The target is a plasmid stabilization system protein from Spirochaetales, or possibly one domain of it. The site is a mostly helical surface, together with a strand and loop at the N-terminus, and the binder is an 80-residue minibinder. Nothing here has been measured: both the structures and the effects of mutations are computer predictions.

Target sequence: MAYEVKLLKRSRIDIDEICQYKSQFYPGTVDRFLDKLEKELNSIADNPFICPEYYGNKKYHRLLVQDYLVFYRIFETAKTVRVYRILNGKRDIPAILS

Starting binder: QSIDFSLLLILASSVARWLAKNNPDEAFRFAQKRVKRAPRADDDDGGASYLSAAVSLLNSALSEVADARRRHRKKKKKKQ

Predicted structure:
Amino acid sequence: MAYEVKLLKRSRIDIDEICQYKSQFYPGTVDRFLDKLEKELNSIADNPFICPEYYGNKKYHRLLVQDYLVFYRIFETAKTVRVYRILNGKRDIPAILS
Amino acid sequence: QSIDFSLLLILASSVARWLAKNNPDEAFRFAQKRVKRAPRADDDDGGASYLSAAVSLLNSALSEVADARRRHRKKKKKKQ
């Protein structure tokens, strides 16, 4: 059974910020990023355990989408995946996810 | 649906309006592509009103972007 993937409010803000940033530099980069994000979210809906746990806080799993890391938690009883943050991999992740 | 398509469509609407500020041609293609890809709301049983509203919001954004694209093209021709 597929999991239901939910984007929490903070992750929606993260996506908006990423798209605003990308729209300044490369035509079409926003389109490609959202396409890739959707495809990868569908993959974890099918099996959320395929992505590794985040070493810095093992309640999160991390999914790589281009240069960004998608941090999500798995709720098996509810059959849901909750996406908490989508962050550039070069940022100080431990301070942000504390 | 396994993904929250209503939310993705709402985000796409916001992104399309933002893109239109500087690149209305890209904004139009971006929005049009996602309108074409949107799930059919009449196949839903429990979430139809939220998905229908999100699709309507995206179609509204496409109309606004199309108007902006038309105005931008007129200004570009006049300045040339």

In the starting model, the binder's N-terminal loop pairs backbone to backbone with target Val5. Its first helix lies along target Arg12, Ile15, Cys19 and Gln20, and its second presents Phe30 and several basic side chains to the target stretch from Asp31 to Asp35. All mutations are in the binder, and each mutant is built on and compared with the running best, initially this design.

Leu8Gln + Glu26Ala ranks worse than the start and is not kept. Leu8, in the first helix, only grazes target Leu7 and Glu38, while Glu26, in the second, rests on target Pro27 and hydrogen bonds to the backbone of Gly28. The mutant cannot be placed reliably on the target. Either the added polarity at position 8 or the lost hydrogen bond at 26 could be responsible.

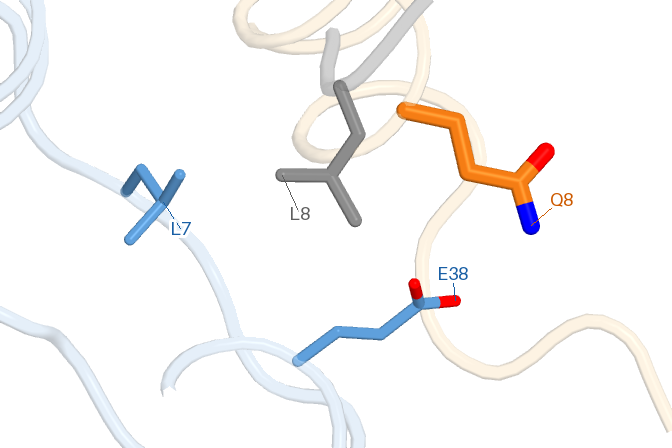
Leu8Gln near target Leu7 and Glu38, with the old side chain in gray, the new one in orange and target residues in blue. Each close-up shows one of several predicted models, with close polar atoms joined by dashes; some don't hold up in repeat predictions, and the text doesn't count them.

Arg17Lys + Trp18Tyr, both in the first helix, scores above the start and becomes the running best. Position 17 makes no consistent contact as either residue, and Tyr18 lies against target Gln20 just as the tryptophan does. Binder Leu7 also loses touch with the target's own Leu7. These contacts offer no clear reason for the gain, and neither mutation can be credited separately.

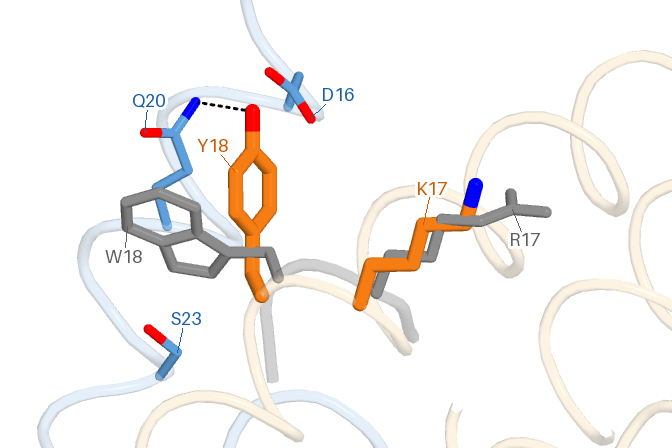
Trp18Tyr and Arg17Lys, with target Asp16, Gln20 and Ser23.

With Phe30Met + Lys33Asn, predicted affinity is much lower. In the running best's second helix, Phe30 sits against target Asp31 and Leu34, and Lys33 forms salt bridges with Asp31 and Asp35. No dependable binding mode emerges for the mutant. It gives up a rigid ring and a positive charge beside an acidic patch, and either loss might matter.

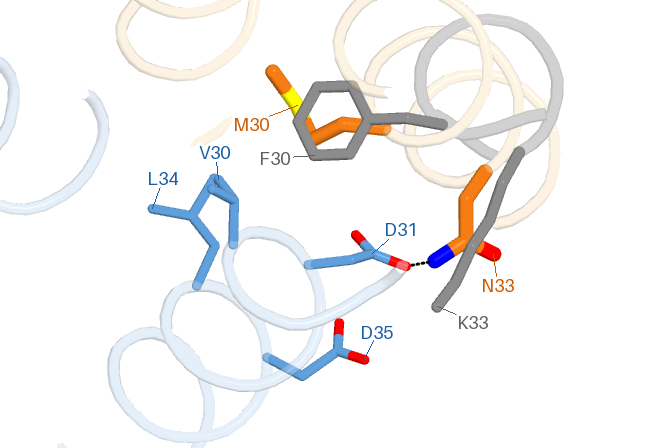
Phe30Met and Lys33Asn, with target Val30, Asp31, Leu34 and Asp35.

Ser2Gly + Leu7Phe + Leu8Phe + Glu26Arg ranks far better, and all four mutations carry forward. In the first helix, binder Leu7 touches only target Arg12, whereas Phe7 also covers Leu7 and Ile15. Phe8 extends from target Glu38 alone to Leu7, Leu37 and Leu41 as well. Gly2 preserves the backbone pairing with target Val5, and Arg26 lies against Pro27 and Gly28 without the glutamate's hydrogen bond.

Nearby, binder Ile3 picks up target Val5, and binder Leu11 picks up Asp16 and Cys19. Fuller coverage of a hydrophobic surface by the two rings is a plausible explanation, although this mutant cannot separate the four contributions.

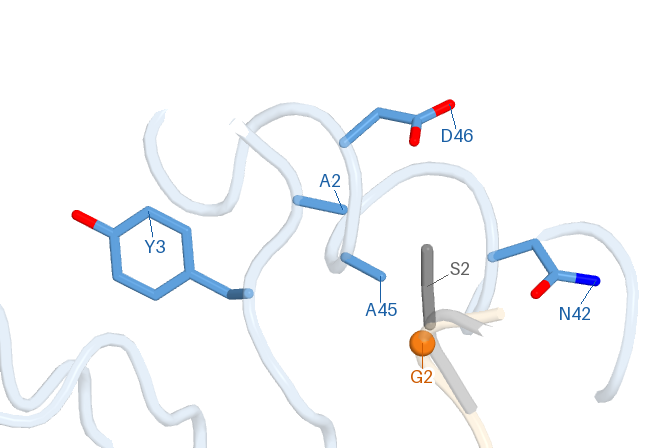
Ser2Gly, with target Ala2, Tyr3, Asn42, Ala45 and Asp46.

Phe8Tyr alone is predicted to be very harmful. Tyrosine gains a hydrogen bond to target Glu38 but gives up the phenylalanine's packing against Leu7, Leu37, Glu38 and Leu41. The neighbors shift too: binder Phe7 trades target Arg12 for Leu37, Ile3 leaves Val5 and Leu11 leaves Ile15, while binder Asp4 gains contacts with the target's strand. The hydroxyl probably fits poorly among the leucines, and the new hydrogen bond does not appear to repay the lost packing.

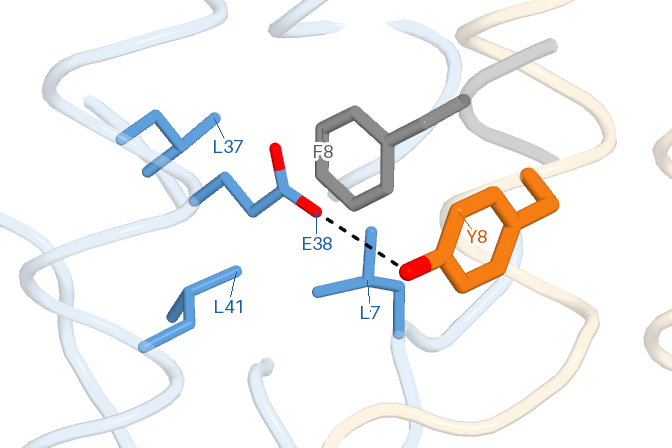
Phe8Tyr, with target Leu7, Leu37, Glu38 and Leu41.

Ile3Val + Arg26Glu + Phe30His + Arg37Trp scores far below the running best, and its position on the target is uncertain. Valine shortens the loop side chain that touches target Val5, Glu38, Leu41 and Asn42. In the second helix, the charge beside target Pro27 is reversed, the ring against Leu34 becomes more polar, and the salt bridge from Arg37 to Asp35 is no longer possible. The cost could lie in any of these.

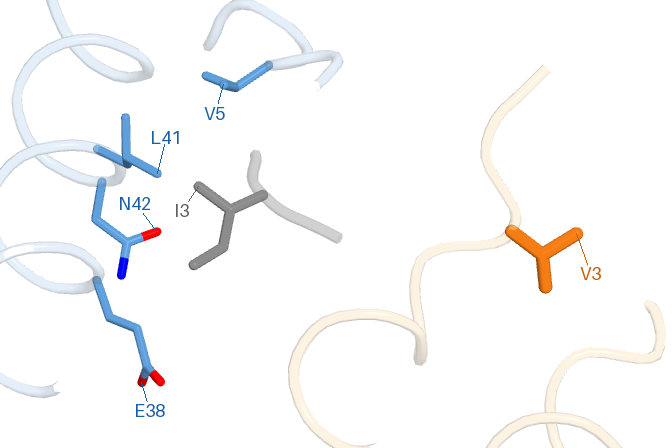
Ile3Val, overlaid on the earlier design's pose, with target Val5, Glu38, Leu41 and Asn42.

Lys33Arg is expected to hurt a great deal, even though it conserves charge. Lysine lies against target Asp31 and pairs with both Asp31 and Asp35, but arginine retains only Asp35. In the first helix, Tyr18, which in the running best both touches and hydrogen bonds to target Asp16, loses that partner and gains Ser23. Binder Leu19 also comes off target Val30. The bulkier guanidinium group may suit the two aspartates less well and nudge the binder out of place.

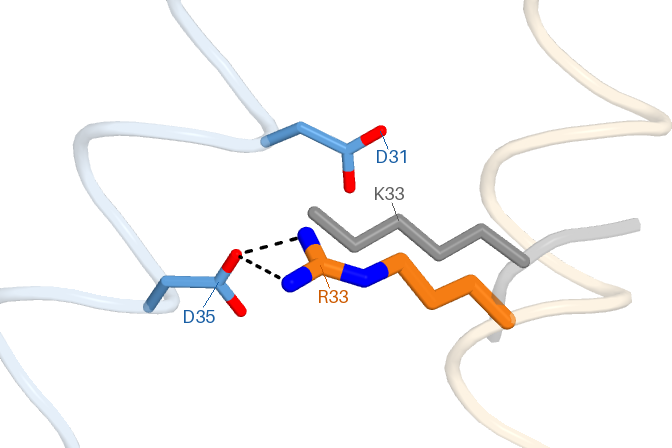
Lys33Arg, with target Asp31 and Asp35.

Predicted affinity is far lower for Gly2Ala + Tyr18His + Arg26Leu + Phe30His. The replaced residues contact target Val5, Asp16 and Gln20, Pro27 and Gly28, and Asp31 and Leu34, respectively, so the changes span the interface. Histidine is shorter than tyrosine and may not reach Asp16, but with no trustworthy model of this complex, that remains a guess.

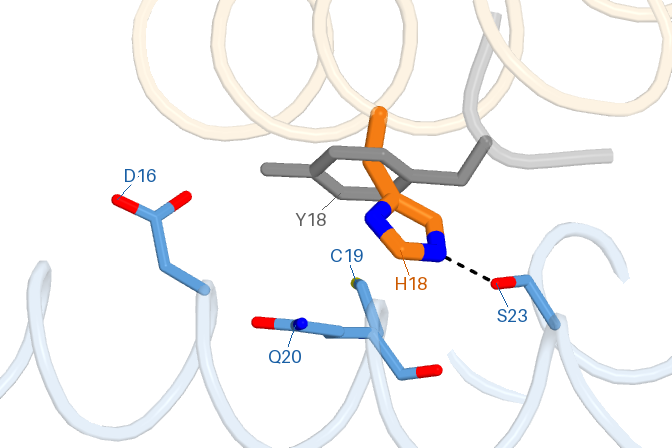
Tyr18His, with target Asp16, Cys19, Gln20 and Ser23.

Ile3Thr + Phe7Ala + Asn23Thr + Lys33Gln ranks much worse. Threonine brings a hydroxyl to the position beside target Val5 and Leu41, alanine removes the ring covering Leu7, Arg12 and Ile15, and glutamine cannot form the lysine's salt bridges. Asn23, in the loop between the binder's first two helices, normally touches target Pro27. The prediction settles on no clear arrangement, plausibly because several anchors weaken together.

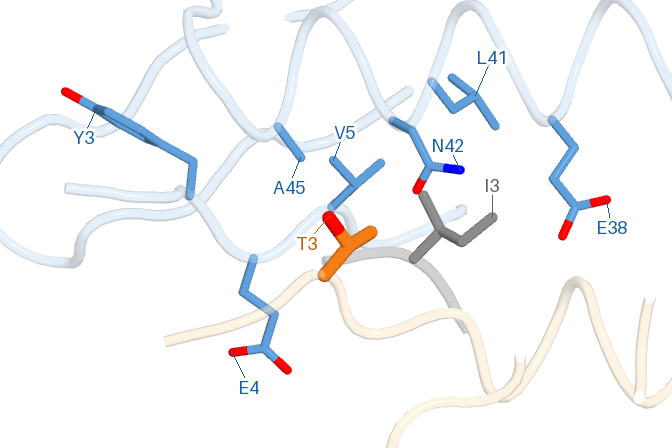
Ile3Thr, with target residues including Val5, Glu38, Leu41 and Asn42.

Phe7Met scores far below the running best. The ring's contacts with target Leu7, Arg12 and Ile15 give way to a complex that cannot be modelled with confidence. Methionine is also hydrophobic, so greasiness alone seems insufficient. A broad, rigid ring probably covers this surface better than a flexible chain, which fits the sparser contacts of the original leucine.

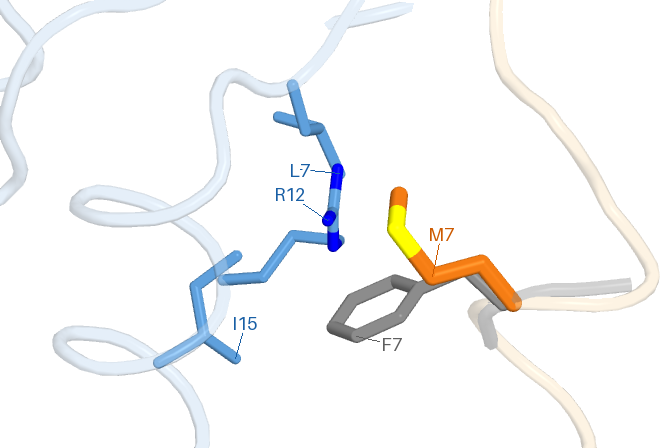
Phe7Met, overlaid on the earlier design's pose, with target Leu7, Arg12 and Ile15.

Leu11Met, in the first helix, is predicted to be strongly harmful. Methionine keeps the leucine's contacts with target Ile15, Asp16 and Cys19 and even adds Leu34. However, binder Tyr18 loses its hold on target Asp16, and Lys33 stops packing against Asp31. The longer side chain may shift how the helices sit, so that a local gain is paid for elsewhere.

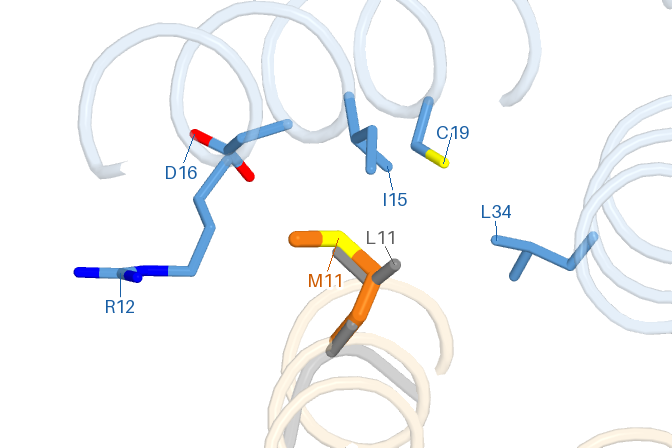
Leu11Met, with target Arg12, Ile15, Asp16, Cys19 and Leu34.

Phe8Gln ranks far worse. It replaces the ring lying against target Leu7, Leu37, Glu38 and Leu41 with a polar amide, and no reliable placement is found. Taken with the tyrosine result, this suggests that the patch favors a purely nonpolar side chain despite the neighboring glutamate.

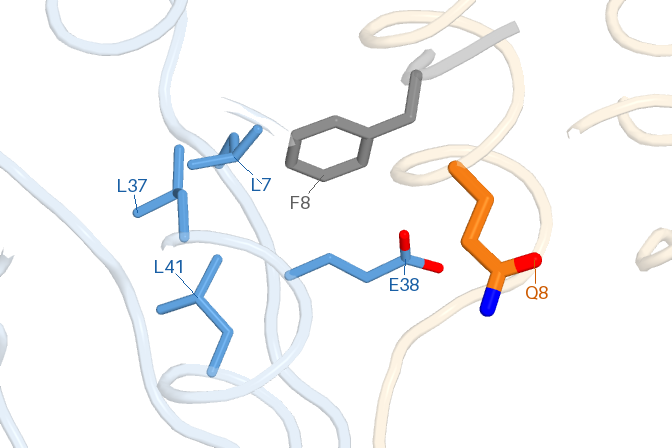
Phe8Gln, with target Leu7, Leu37, Glu38 and Leu41.

For Gly2Ser + Ile3Val + Leu11Glu + Tyr18His, predicted affinity falls steeply. Glu11 loses target Ile15, reaches Leu34 and brings its negative charge close to Asp16. His18 gives up Asp16 and Gln20 and only brushes Ser23, while Val3 loses Glu38. Binder Val15, Leu19 and Asn23 lose target contacts as well. Ser2 adds a hydrogen bond to the backbone of target Tyr3, and binder Phe5 and Phe8 gain some packing, but apparently too little. Charge repulsion is a reasonable suspect, though it is not isolated here.

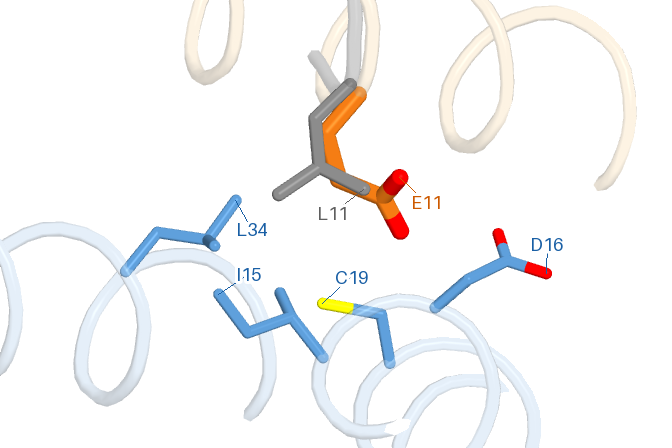
Leu11Glu, with target Ile15, Asp16, Cys19 and Leu34.

Gly2Ser + Leu11Val is expected to hurt badly, and its binding mode is left unresolved. Valine is shorter than leucine and less comfortable in a helix, so it may fail to fill the space by target Ile15, Asp16 and Cys19. Serine maintains the backbone pairing with target Val5 in other designs, which points tentatively to position 11.

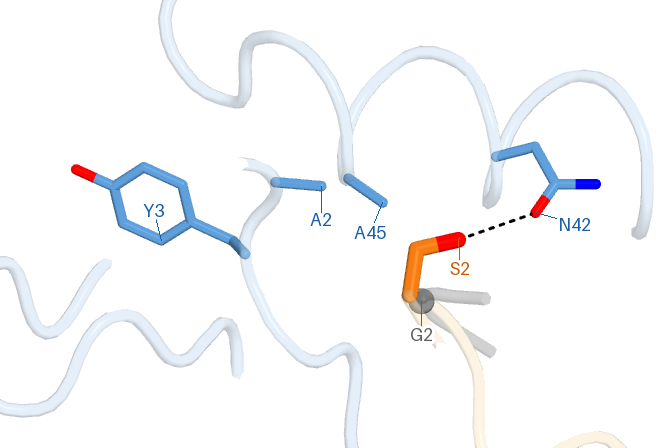
Gly2Ser, with target Ala2, Tyr3, Asn42 and Ala45.

Ile3Leu + Phe7Arg + Phe8Tyr + Lys33Arg scores far lower than the running best, with no convincing fit to the target. The last two mutations are each predicted to be harmful alone. In addition, Arg7 would put a positive charge where the ring meets target Arg12, and Leu3 reshapes the side chain beside Val5 and Leu41. Their separate effects cannot be read from this mutant.

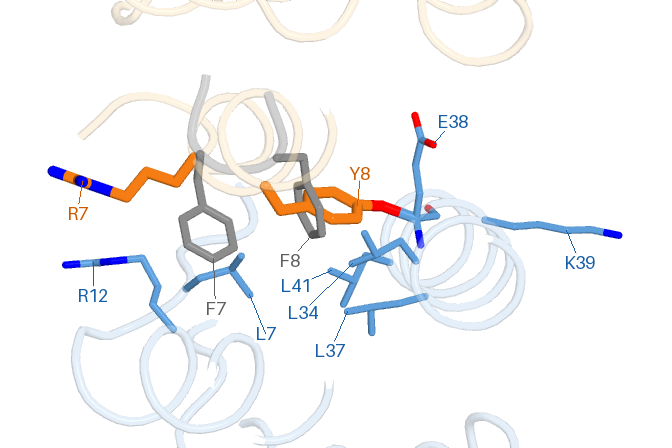
Phe8Tyr and Phe7Arg, with target residues including Leu7, Arg12, Leu37, Glu38 and Leu41.

Glu64Thr ranks better and becomes the running best. The position is in the binder's third helix, where neither glutamate nor threonine makes a lasting contact with the target, so the interface does not explain the gain. Removing a negative charge might help indirectly against an acidic site, but that is speculation.

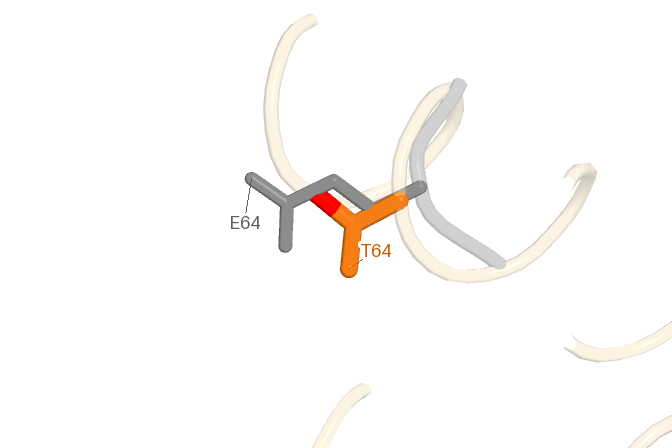
Glu64Thr, with no target residue close enough to be drawn.

The best design overall is therefore Ser2Gly + Leu7Phe + Leu8Phe + Arg17Lys + Trp18Tyr + Glu26Arg + Glu64Thr. It ranks far better than the start, and its interface is predicted with confidence.

Final binder: QGIDFSFFLILASSVAKYLAKNNPDRAFRFAQKRVKRAPRADDDDGGASYLSAAVSLLNSALSTVADARRRHRKKKKKKQ

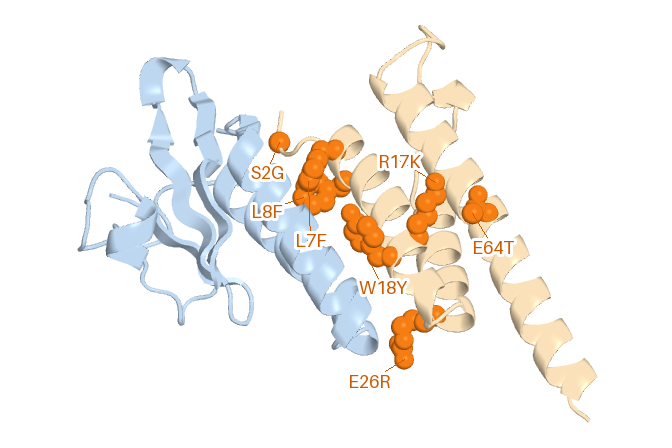
The whole final complex, with the target in pale blue, the binder in pale orange and side chains that differ from the start as orange spheres.

For this target, the predictions favor a hydrophobic core supplied by the binder's first helix: Phe7 over target Leu7, Arg12 and Ile15, Phe8 against Leu7, Leu37 and Leu41, and Leu11 beside Ile15 and Cys19. Single mutations support each of these, as they do Lys33, which pairs with target Asp31 and Asp35. Binder Arg34 and Arg37 add further salt bridges to that acidic patch.

Other features are supported mainly by their modelled contacts. These are the backbone pairing of binder Gly2 with target Tyr3 and Val5, nonpolar Ile3 beside Val5 and Leu41, the hydrogen bond from Tyr18 to Asp16, Arg26 against Pro27, and the ring of Phe30 against Leu34.

The predictions argue against polar groups at binder position 8, methionine at 7 or 11, arginine at 33 and, less certainly, an acid facing target Asp16. At these positions they favor a close match in shape as well as chemistry, so even a conservative swap that adds a contact should be checked for what it dislodges elsewhere.